# Fitting a nanobody to a helix and loop on Rap1a

Where a helix gives way to a loop, a binder faces two kinds of chemistry at once. Greasy side chains favor being covered, while polar side chains and exposed backbone need a new hydrogen-bond partner for the water they lose. Our target, a Rap1a immunity protein domain-containing protein from Pseudomonadota, poses this problem with a methionine-rich helix that runs into a loop of mixed polar and hydrophobic residues.

Target sequence: MKLFLAFILAALIFSNNAYSQRAGIAGGAGANSCSDYLTHRQVQEHQQLELAYVSWIMGFLTGYNMMSSLPQLNSIPEYSAVISYLDRFCRDNSLLTVSDATTCMIGDLGGYRPAKCKLN

Starting binder, a 117-residue nanobody: EVQLVESGGGLVQPGGSLRLSCVGSGRTVFAYGAGWYRQAPGQEPEFLARINALGKTGYADSVKGRFTISRDLAKSTVYLQMDYLKPEDTAVYYCNAFILAELKTAWGQGTQVTVSS

Backbone model:
């Protein structure tokens, strides 16, 4: 009885940890590849998909400005500026992700610029 | 419309100290992050210090250990304590704040700091 109850509790703990670890990787539109982004730009429902990417990026940039102790962004870009940046970045970097593009965008907006975001 | 006003600049001898203040309009002006930059004539603006929404601080290597950023949210004020001042610290000093409702950074007009004998 006591050993059986301990096994059940351990199983519940492991199940919760598994879900937390999967959710801890880049989530939402930021996890999408640049090639997926470029494909989504051309479908019939492209406006809804674009809003998902733009919303994800604007949220990430806002969070950076609020929670980072690094140099802050001058402004959060508007919809068209985000889309223009993504189009350029992803055209040249189809195997990278939207989160990679966002990381490099931070440097161009006055924030911290990682070494991997050098001019191509 | 957010307004930021720096004060406390002036002339100081090398090795001296100054405390800059930045007073903002509105009770939440500095709640989402604030920072200090400086610009000397003919140079690009230089990041100095930032305090984030959680009160965590970060500093540029050029001022770490000599400059301290702090804030008093109740007074809508951000401070820069500057110790062991050098002639190279001579510049116009600017504060800024991230304005969440507008998704942009507001800037003050600057205060001159001159470090000279």
């Amino acid at each position: 009885m006591k050993l059986f109850l301990a096994f059940i509790l351990a199983a519940l703990i492991f199940s919760n940890n598994a879900y937390s670890q999967r959710a801890g990787i880049a989530g939402g539109a930021g996890a999408n590849s640049c090639s997926d982004y470029l494909t989504h730009r051309q479908v019939q429902e492209h406006q809804q998909l674009e809003l998902a990417y733009v919303s994800w990026i604007m949220g990430f940039l806002t969070g950076y400005n609020m929670m980072s102790s690094l140099p802050q962004l001058n402004s959060i870009p508007e919809y068209s500026a985000v889309i223009s940046y993504l189009d350029r970045f992803c055209r040249d970097n189809s195997l990278l992700t939207v989160s990679d593009a966002t990381t490099c965008m931070i440097g161009d907006l006055g924030g911290y610029r990682p070494a991997k975001c050098k001019l191509n | 419309e957010v307004q930021l006003v720096e004060s406390g600049g002036g002339l100081v001898q090398p090795g001296g100290s100054l405390r800059l203040s930045c007073v903002g309009s509105g009770r939440t002006v500095f709640a989402y992050g604030a920072g200090w930059y400086r610009q000397a004539p003919g140079q690009e603006p230089e990041f100095l210090a930032r305090i984030n929404a959680l009160g965590k601080t970060g500093y540029a290597d050029s001022v770490k250990g000599r400059f301290t950023i702090s804030r008093d949210l109740a007074k809508s004020t951000v401070y820069l304590q500057m110790d062991y001042l050098k002639p190279e610290d001579t510049a116009v000093y600017y504060c800024n704040a991230f304005i969440l409702a507008e998704l942009k950074t507001a800037w003050g007009q600057g205060t001159q700091v001159t470090v000279s004998s």

The binding effects described here may be plausible, but they and the structures are only predictions, never measurements. Residues are numbered sequentially along each chain, without an antibody numbering scheme. Each variant is compared with the template, the best design so far. The first template is the starting nanobody, which has no reliably modelled position on the target.

## Tyr32Leu + Lys104Gln

This pair is predicted to be deleterious. It trades an aromatic ring in the binder's CDR1 for a branched aliphatic group and removes a positive charge from CDR3. The nanobody cannot be placed reliably before or after, so contacts offer no explanation.

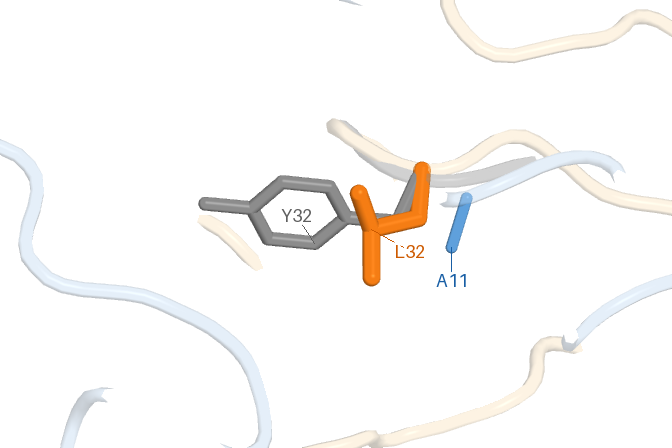
Tyr32Leu near target Ala11, with the old binder laid onto the new pose; in close-ups the old side chain is gray, the new one orange and target residues blue. These views use one predicted model apiece and draw its polar contacts as dashes; some don't hold up in repeat predictions, and the text doesn't count them.

## Arg50Ser + Ala53Val

The prediction for these two CDR2 changes is deleterious. Serine replaces a long, charged side chain with a short polar one, while valine adds bulk close to the backbone. The binding mode stays unresolved, and the two effects cannot be separated.

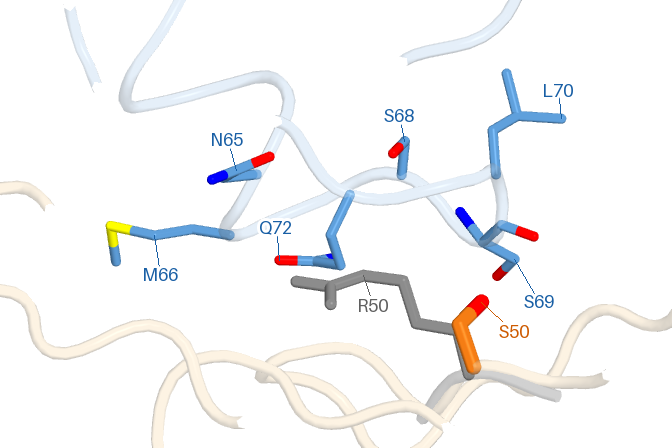
Arg50Ser with target Asn65, Met66, Ser68, Ser69, Leu70 and Gln72.

## Tyr32Asp + Arg50Asn

Together, these changes are predicted to be deleterious. CDR1 exchanges a ring for an acid and CDR2 exchanges a positive charge for a neutral amide, making the binder more negative. With no dependable pose, neither change can be singled out.

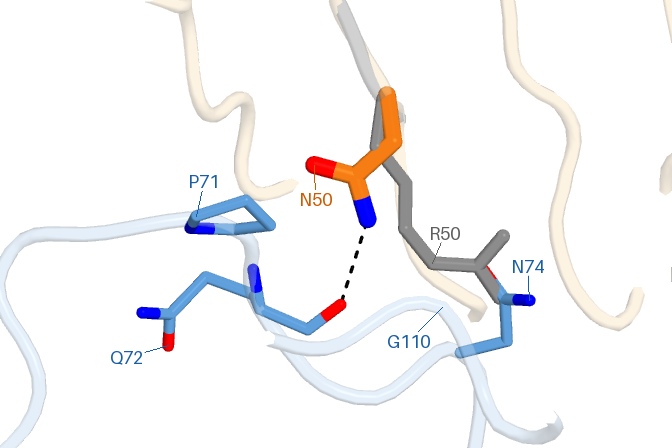
Arg50Asn with target Pro71, Gln72, Asn74 and Gly110, the old binder laid onto the new pose.

## Gly58Asn + Thr105Val

A deleterious effect is predicted here. Asparagine restricts the backbone at a CDR2 glycine, and valine keeps the branched shape of a CDR3 threonine without its hydroxyl. The complex remains too uncertain to say whether either matters.

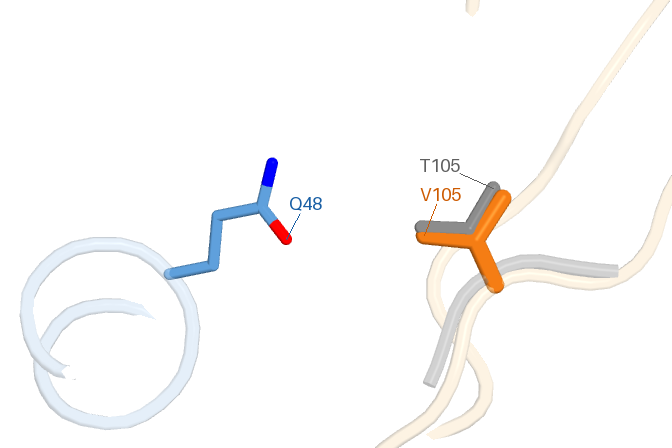
Thr105Val with target Gln48, the old binder laid onto the new pose.

## Tyr32Phe + Phe98Gln

This variant is predicted to be deleterious. CDR1 loses a hydroxyl, and CDR3 gives up a hydrophobic ring for a flexible amide. Once more, there are no trustworthy contacts to compare.

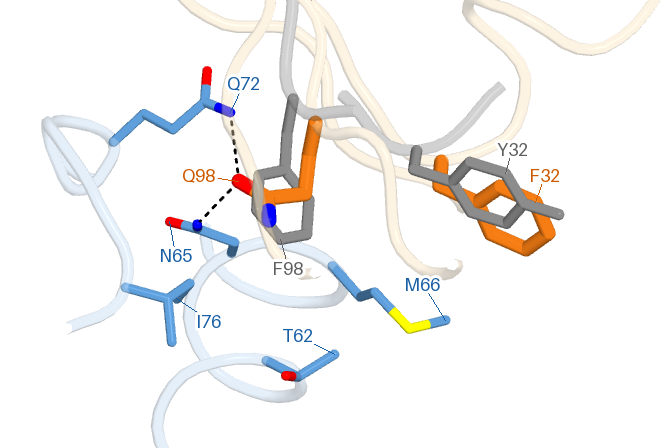
Tyr32Phe + Phe98Gln with target Thr62, Asn65, Met66, Gln72 and Ile76.

## Leu54Trp

Tryptophan at this CDR2 position is predicted to be deleterious. Its indole offers much more surface than leucine, but extra surface helps only if there is somewhere to bury it. The nanobody still finds no clear seat, and the starting sequence remains the template.

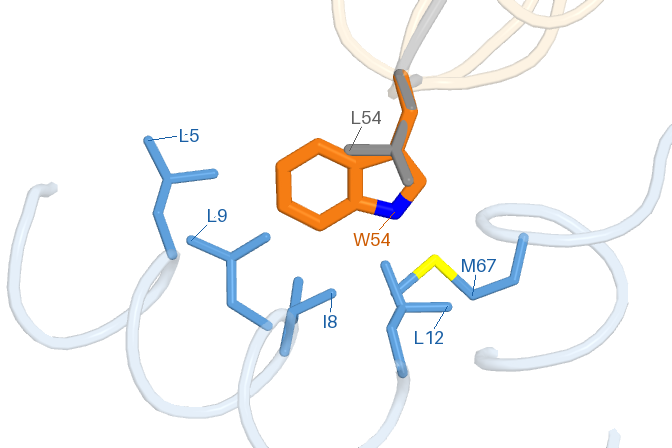
Leu54Trp with target Leu5, Ile8, Leu9, Leu12 and Met67, the old binder laid onto the new pose.

## Arg50Asn + Leu54Ile

This CDR2 pair is predicted to be beneficial, and a defined complex appears where there was none. The binder's Asn50 hydrogen-bonds to the backbone of target Ser68 and Leu70 and rests against Ser69. Binder Ile54 lies against target Met67, at the end of the helix.

The chemistry suits the junction: a short amide can both donate and accept hydrogen bonds along exposed loop backbone, while isoleucine covers a methionine. Asn50 did not suffice alongside Asp32, however, and this variant cannot divide the credit. Both changes enter the template.

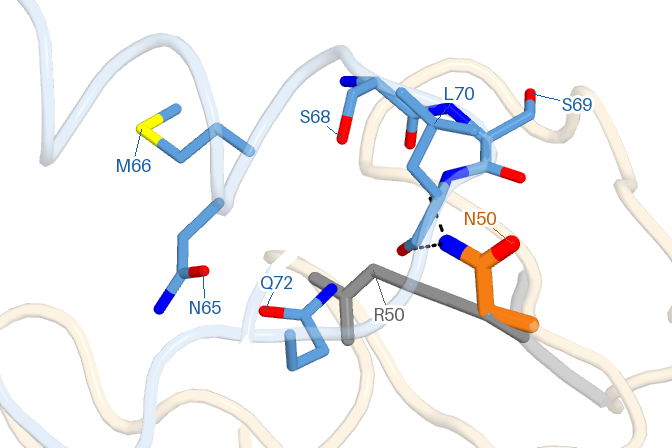
Arg50Asn with target Asn65, Met66, Ser68, Ser69, Leu70 and Gln72.

## Asn96Tyr

The change to tyrosine is predicted to be beneficial. At the base of the binder's CDR3, Asn96 only grazes target Gln72, whereas the longer Tyr96 settles against it. A flat ring is a reasonable partner for a glutamine side chain.

Contacts shift elsewhere too. Binder Phe47, in the framework, now meets target Ser69, and binder Asn50 gains a hydrogen bond to Ser69 while losing the one to the Leu70 backbone. Filling the gap at Gln72 may help seat the whole loop. Tyr96 is carried forward.

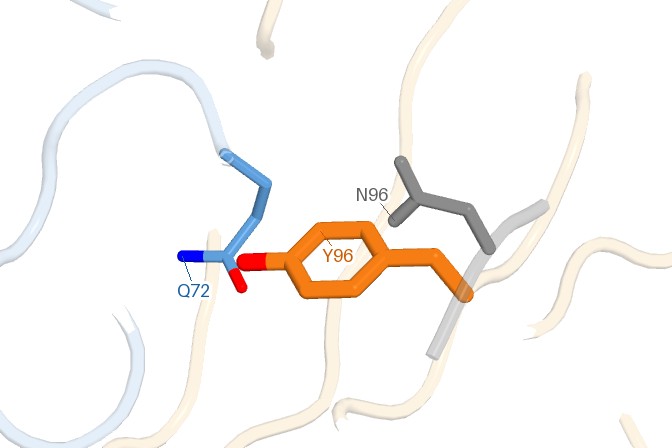
Asn96Tyr with target Gln72.

## Ala101Arg

Arginine in this part of CDR3 is predicted to be beneficial. Neither the old alanine nor the new side chain keeps a consistent contact with the target, so the interface does not explain the gain. Arg101 joins the template.

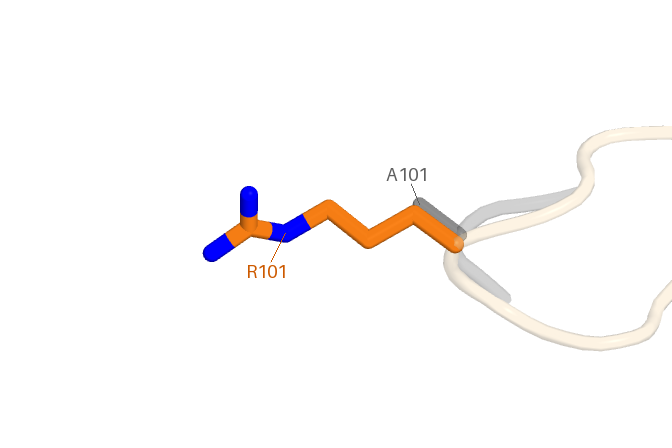
Ala101Arg, with no target residue close enough to be drawn.

## Tyr96Phe

Removing this one hydroxyl is predicted to be strongly deleterious. The binder's Phe96 lies against target Gln72 just as Tyr96 does, so the contacts do not account for the drop. The hydroxyl may make the ring a better fit for polar surroundings, although no hydrogen bond from it to the target is seen.

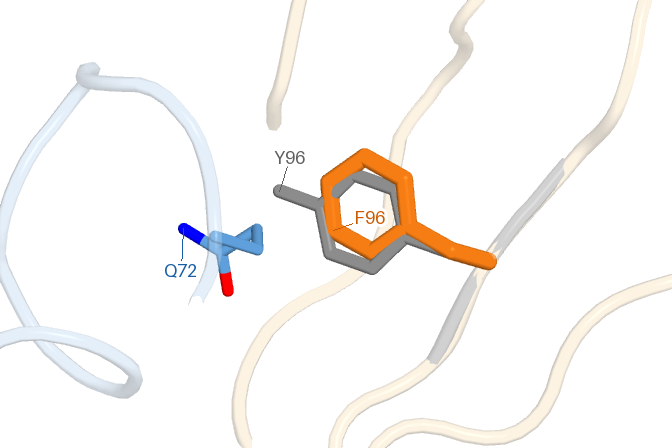
Tyr96Phe with target Gln72.

## Asn50Arg

Restoring the original arginine is predicted to be highly deleterious. In the template, binder Asn50 nestles against target Ser69 and hydrogen-bonds to it and to the Ser68 backbone. With Arg50, the binding mode dissolves into uncertainty.

This single change shows that position 50 matters in its own right. Arginine can also donate hydrogen bonds, but it is probably too long for such a close approach to the loop.

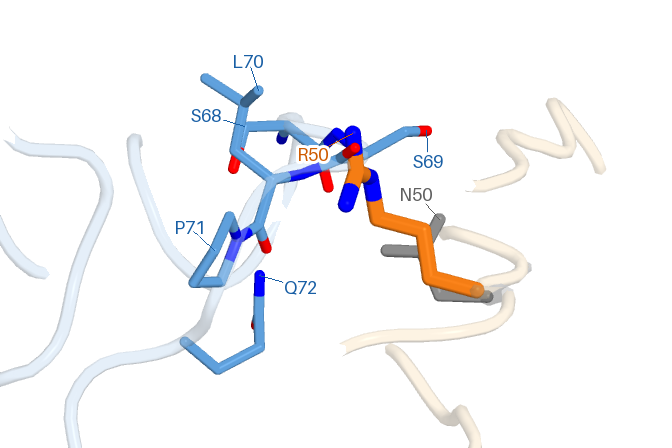
Asn50Arg with target Ser68, Ser69, Leu70, Pro71 and Gln72, the variant laid onto the earlier design's pose.

## Tyr96Asn

This reversion is also predicted to be strongly deleterious. The short asparagine hardly reaches target Gln72, and the losses spread. Binder Phe47 leaves target Ser69, binder Asn50 loses its hydrogen bond to that serine, and binder Trp107 loses one to target Asn74. A new contact between binder Tyr37 and target Pro71 does not compensate.

Phenylalanine offers the ring without polarity, and asparagine offers polarity without the reach. Position 96 seems to need both.

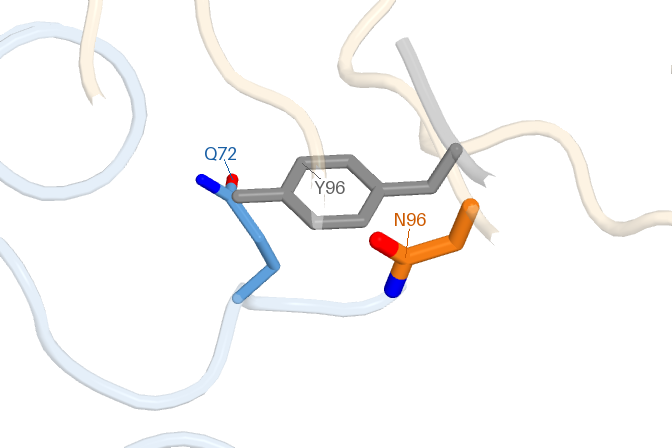
Tyr96Asn with target Gln72.

## Tyr96Lys + Thr105Pro

These CDR3 changes are predicted to be severely deleterious. In the template, binder Tyr96 rests on target Gln72. Binder Thr105 hydrogen-bonds to the backbone of target Leu73, lies against Asn74 and shares a backbone-to-backbone hydrogen bond with it. The variant has no dependable pose.

Either change could be responsible. Lysine lacks the ring, while proline has no backbone NH and is poorly suited to pairing with another chain.

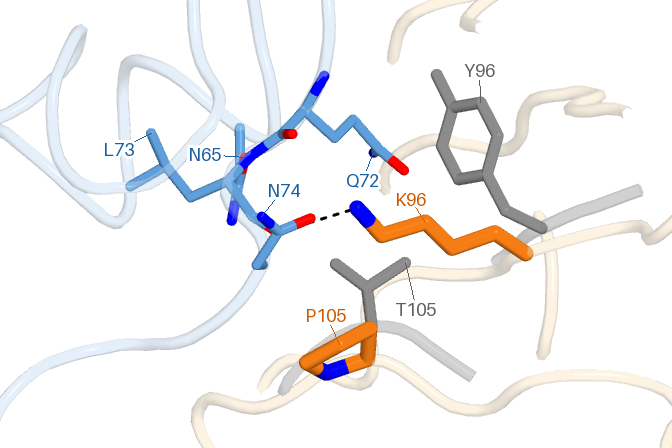
Tyr96Lys + Thr105Pro with target Asn65, Gln72, Leu73 and Asn74.

## Ala31Ser + Thr105Val

The predicted effect of this pair is beneficial. Position 31, in the binder's CDR1, makes no lasting target contact as either residue. Binder Val105 gives up threonine's hydrogen bond to the target Leu73 backbone but keeps both the backbone pairing and the close contact with Asn74. Binder Lys104 now leans on target Ser75, while binder Leu100 loses touch with target Met66.

Threonine's hydroxyl thus appears dispensable here, perhaps because valine preserves the branching that favors an extended backbone. Still, Val105 was predicted to be deleterious alongside Asn58, before a pose had emerged, and Ser31 may contribute to this gain. Both changes pass into the template.

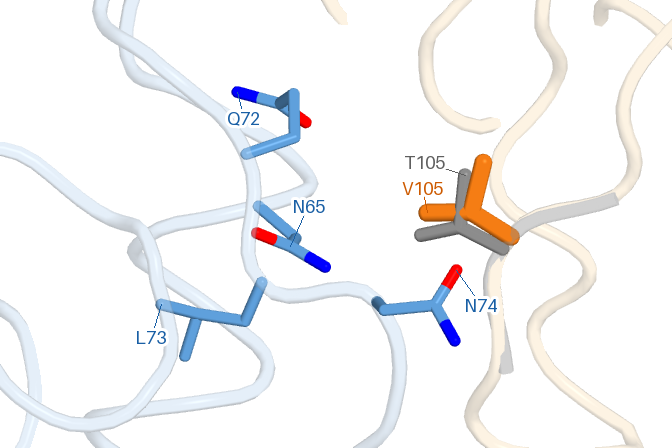
Thr105Val with target Asn65, Gln72, Leu73 and Asn74.

## Tyr96Phe + Leu103Gln

A large deleterious effect is predicted for this combination. Binder Phe96 still meets target Gln72. Like the leucine it replaces, binder Gln103 sits against target Ile76 and forms a backbone-to-backbone hydrogen bond with it. These unchanged contacts do not explain the outcome, and since Tyr96Phe alone was already costly, the effect of Gln103 remains unknown.

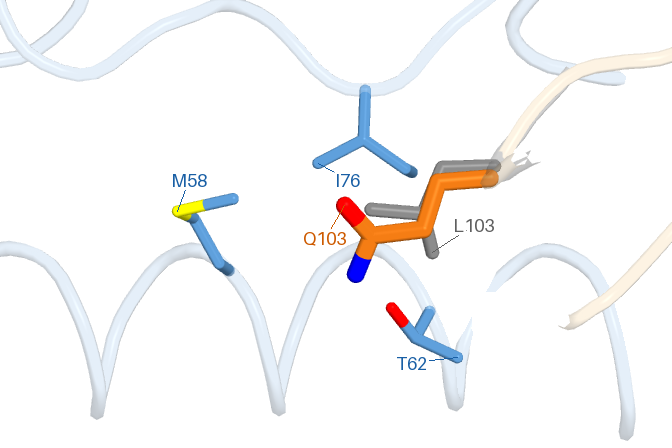
Leu103Gln with target Met58, Thr62 and Ile76.

## Phe98Tyr

Adding a hydroxyl to this CDR3 ring is predicted to be strongly deleterious. Binder Phe98 fits among target Thr62, Asn65 and Met66 on the helix and Ile76 on the loop. With tyrosine, the nanobody can no longer be placed reliably.

The likely reason is a snug, partly hydrophobic pocket with neither room nor a partner for a hydroxyl. The same group that is favored at position 96 is disfavored two residues later.

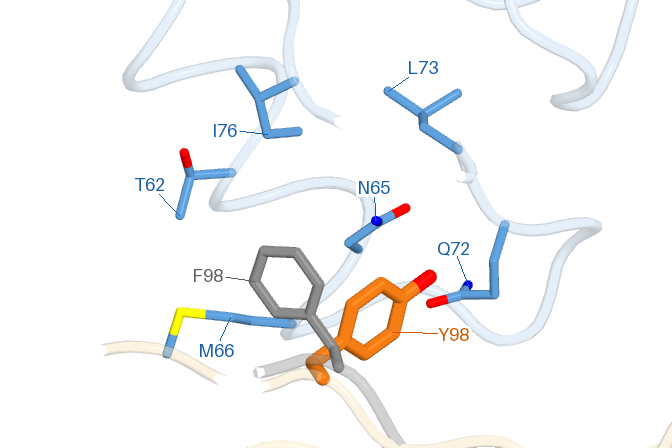
Phe98Tyr with target Thr62, Asn65, Met66, Gln72, Leu73 and Ile76, the variant laid onto the earlier design's pose.

## Gly58Pro + Leu103Phe

This pair is predicted to be highly deleterious. In the template, binder Gly58 just brushes target Ser69, and binder Leu103 engages target Ile76 through both backbone and side chain. The variant loses its defined pose. Proline could distort CDR2, or phenylalanine could crowd Ile76 and disturb the backbone pairing, but the two possibilities cannot be told apart.

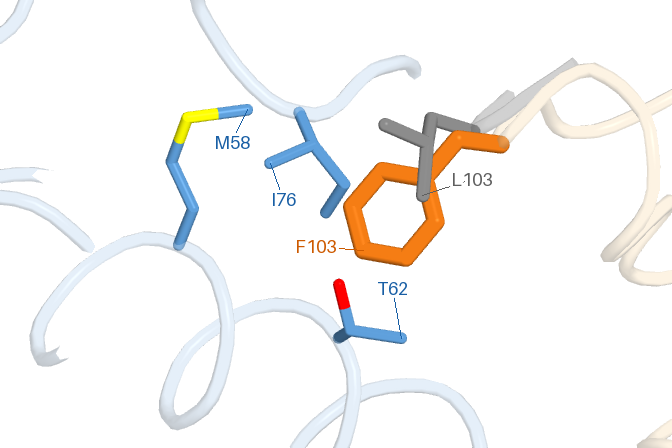
Leu103Phe with target Met58, Thr62 and Ile76, the variant laid onto the earlier design's pose.

## The resulting design

The best design is the template left by Ala31Ser + Thr105Val. It carries Ala31Ser + Arg50Asn + Leu54Ile + Asn96Tyr + Ala101Arg + Thr105Val and is predicted to be far better than the start, though its modelled interface is only moderately certain.

Final sequence: EVQLVESGGGLVQPGGSLRLSCVGSGRTVFSYGAGWYRQAPGQEPEFLANINAIGKTGYADSVKGRFTISRDLAKSTVYLQMDYLKPEDTAVYYCYAFILRELKVAWGQGTQVTVSS

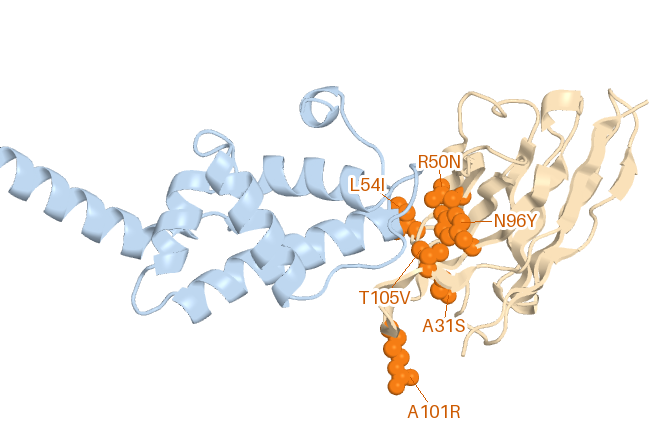
The whole final complex, with the target pale blue, the binder pale orange and side chains that differ from the start as orange spheres.

## What this target wants from a binder

At the helix, the predictions favor hydrophobic cover. Binder Phe98 bridges target Thr62, Asn65, Met66 and Ile76. Binder Tyr32 and Ala53 lie against target Met66, and binder Asn52 and Ile54 against Met67, with Ala53 and Asn52 also hydrogen-bonding to the backbone of their respective methionines.

Along the loop, they favor a short amide at binder position 50 for target Ser68 and Ser69, and tyrosine at 96 for target Gln72. The nanobody's framework helps: Phe47 covers target Ser69 to Pro71, Tyr37 hydrogen-bonds to the Gln72 backbone, and Trp107 hydrogen-bonds to Asn74. Binder residues 103 to 105 run beside target Asn74 to Ile76 and pair with their backbone, with leucine at 103 and a branched residue such as valine at 105 in the favored design.

The clearest things to avoid, according to the predictions, are arginine at 50, phenylalanine or asparagine at 96, and tyrosine at 98. Proline at 58 or 105, lysine at 96 and phenylalanine at 103 are also suspect, though each was tried only alongside another change.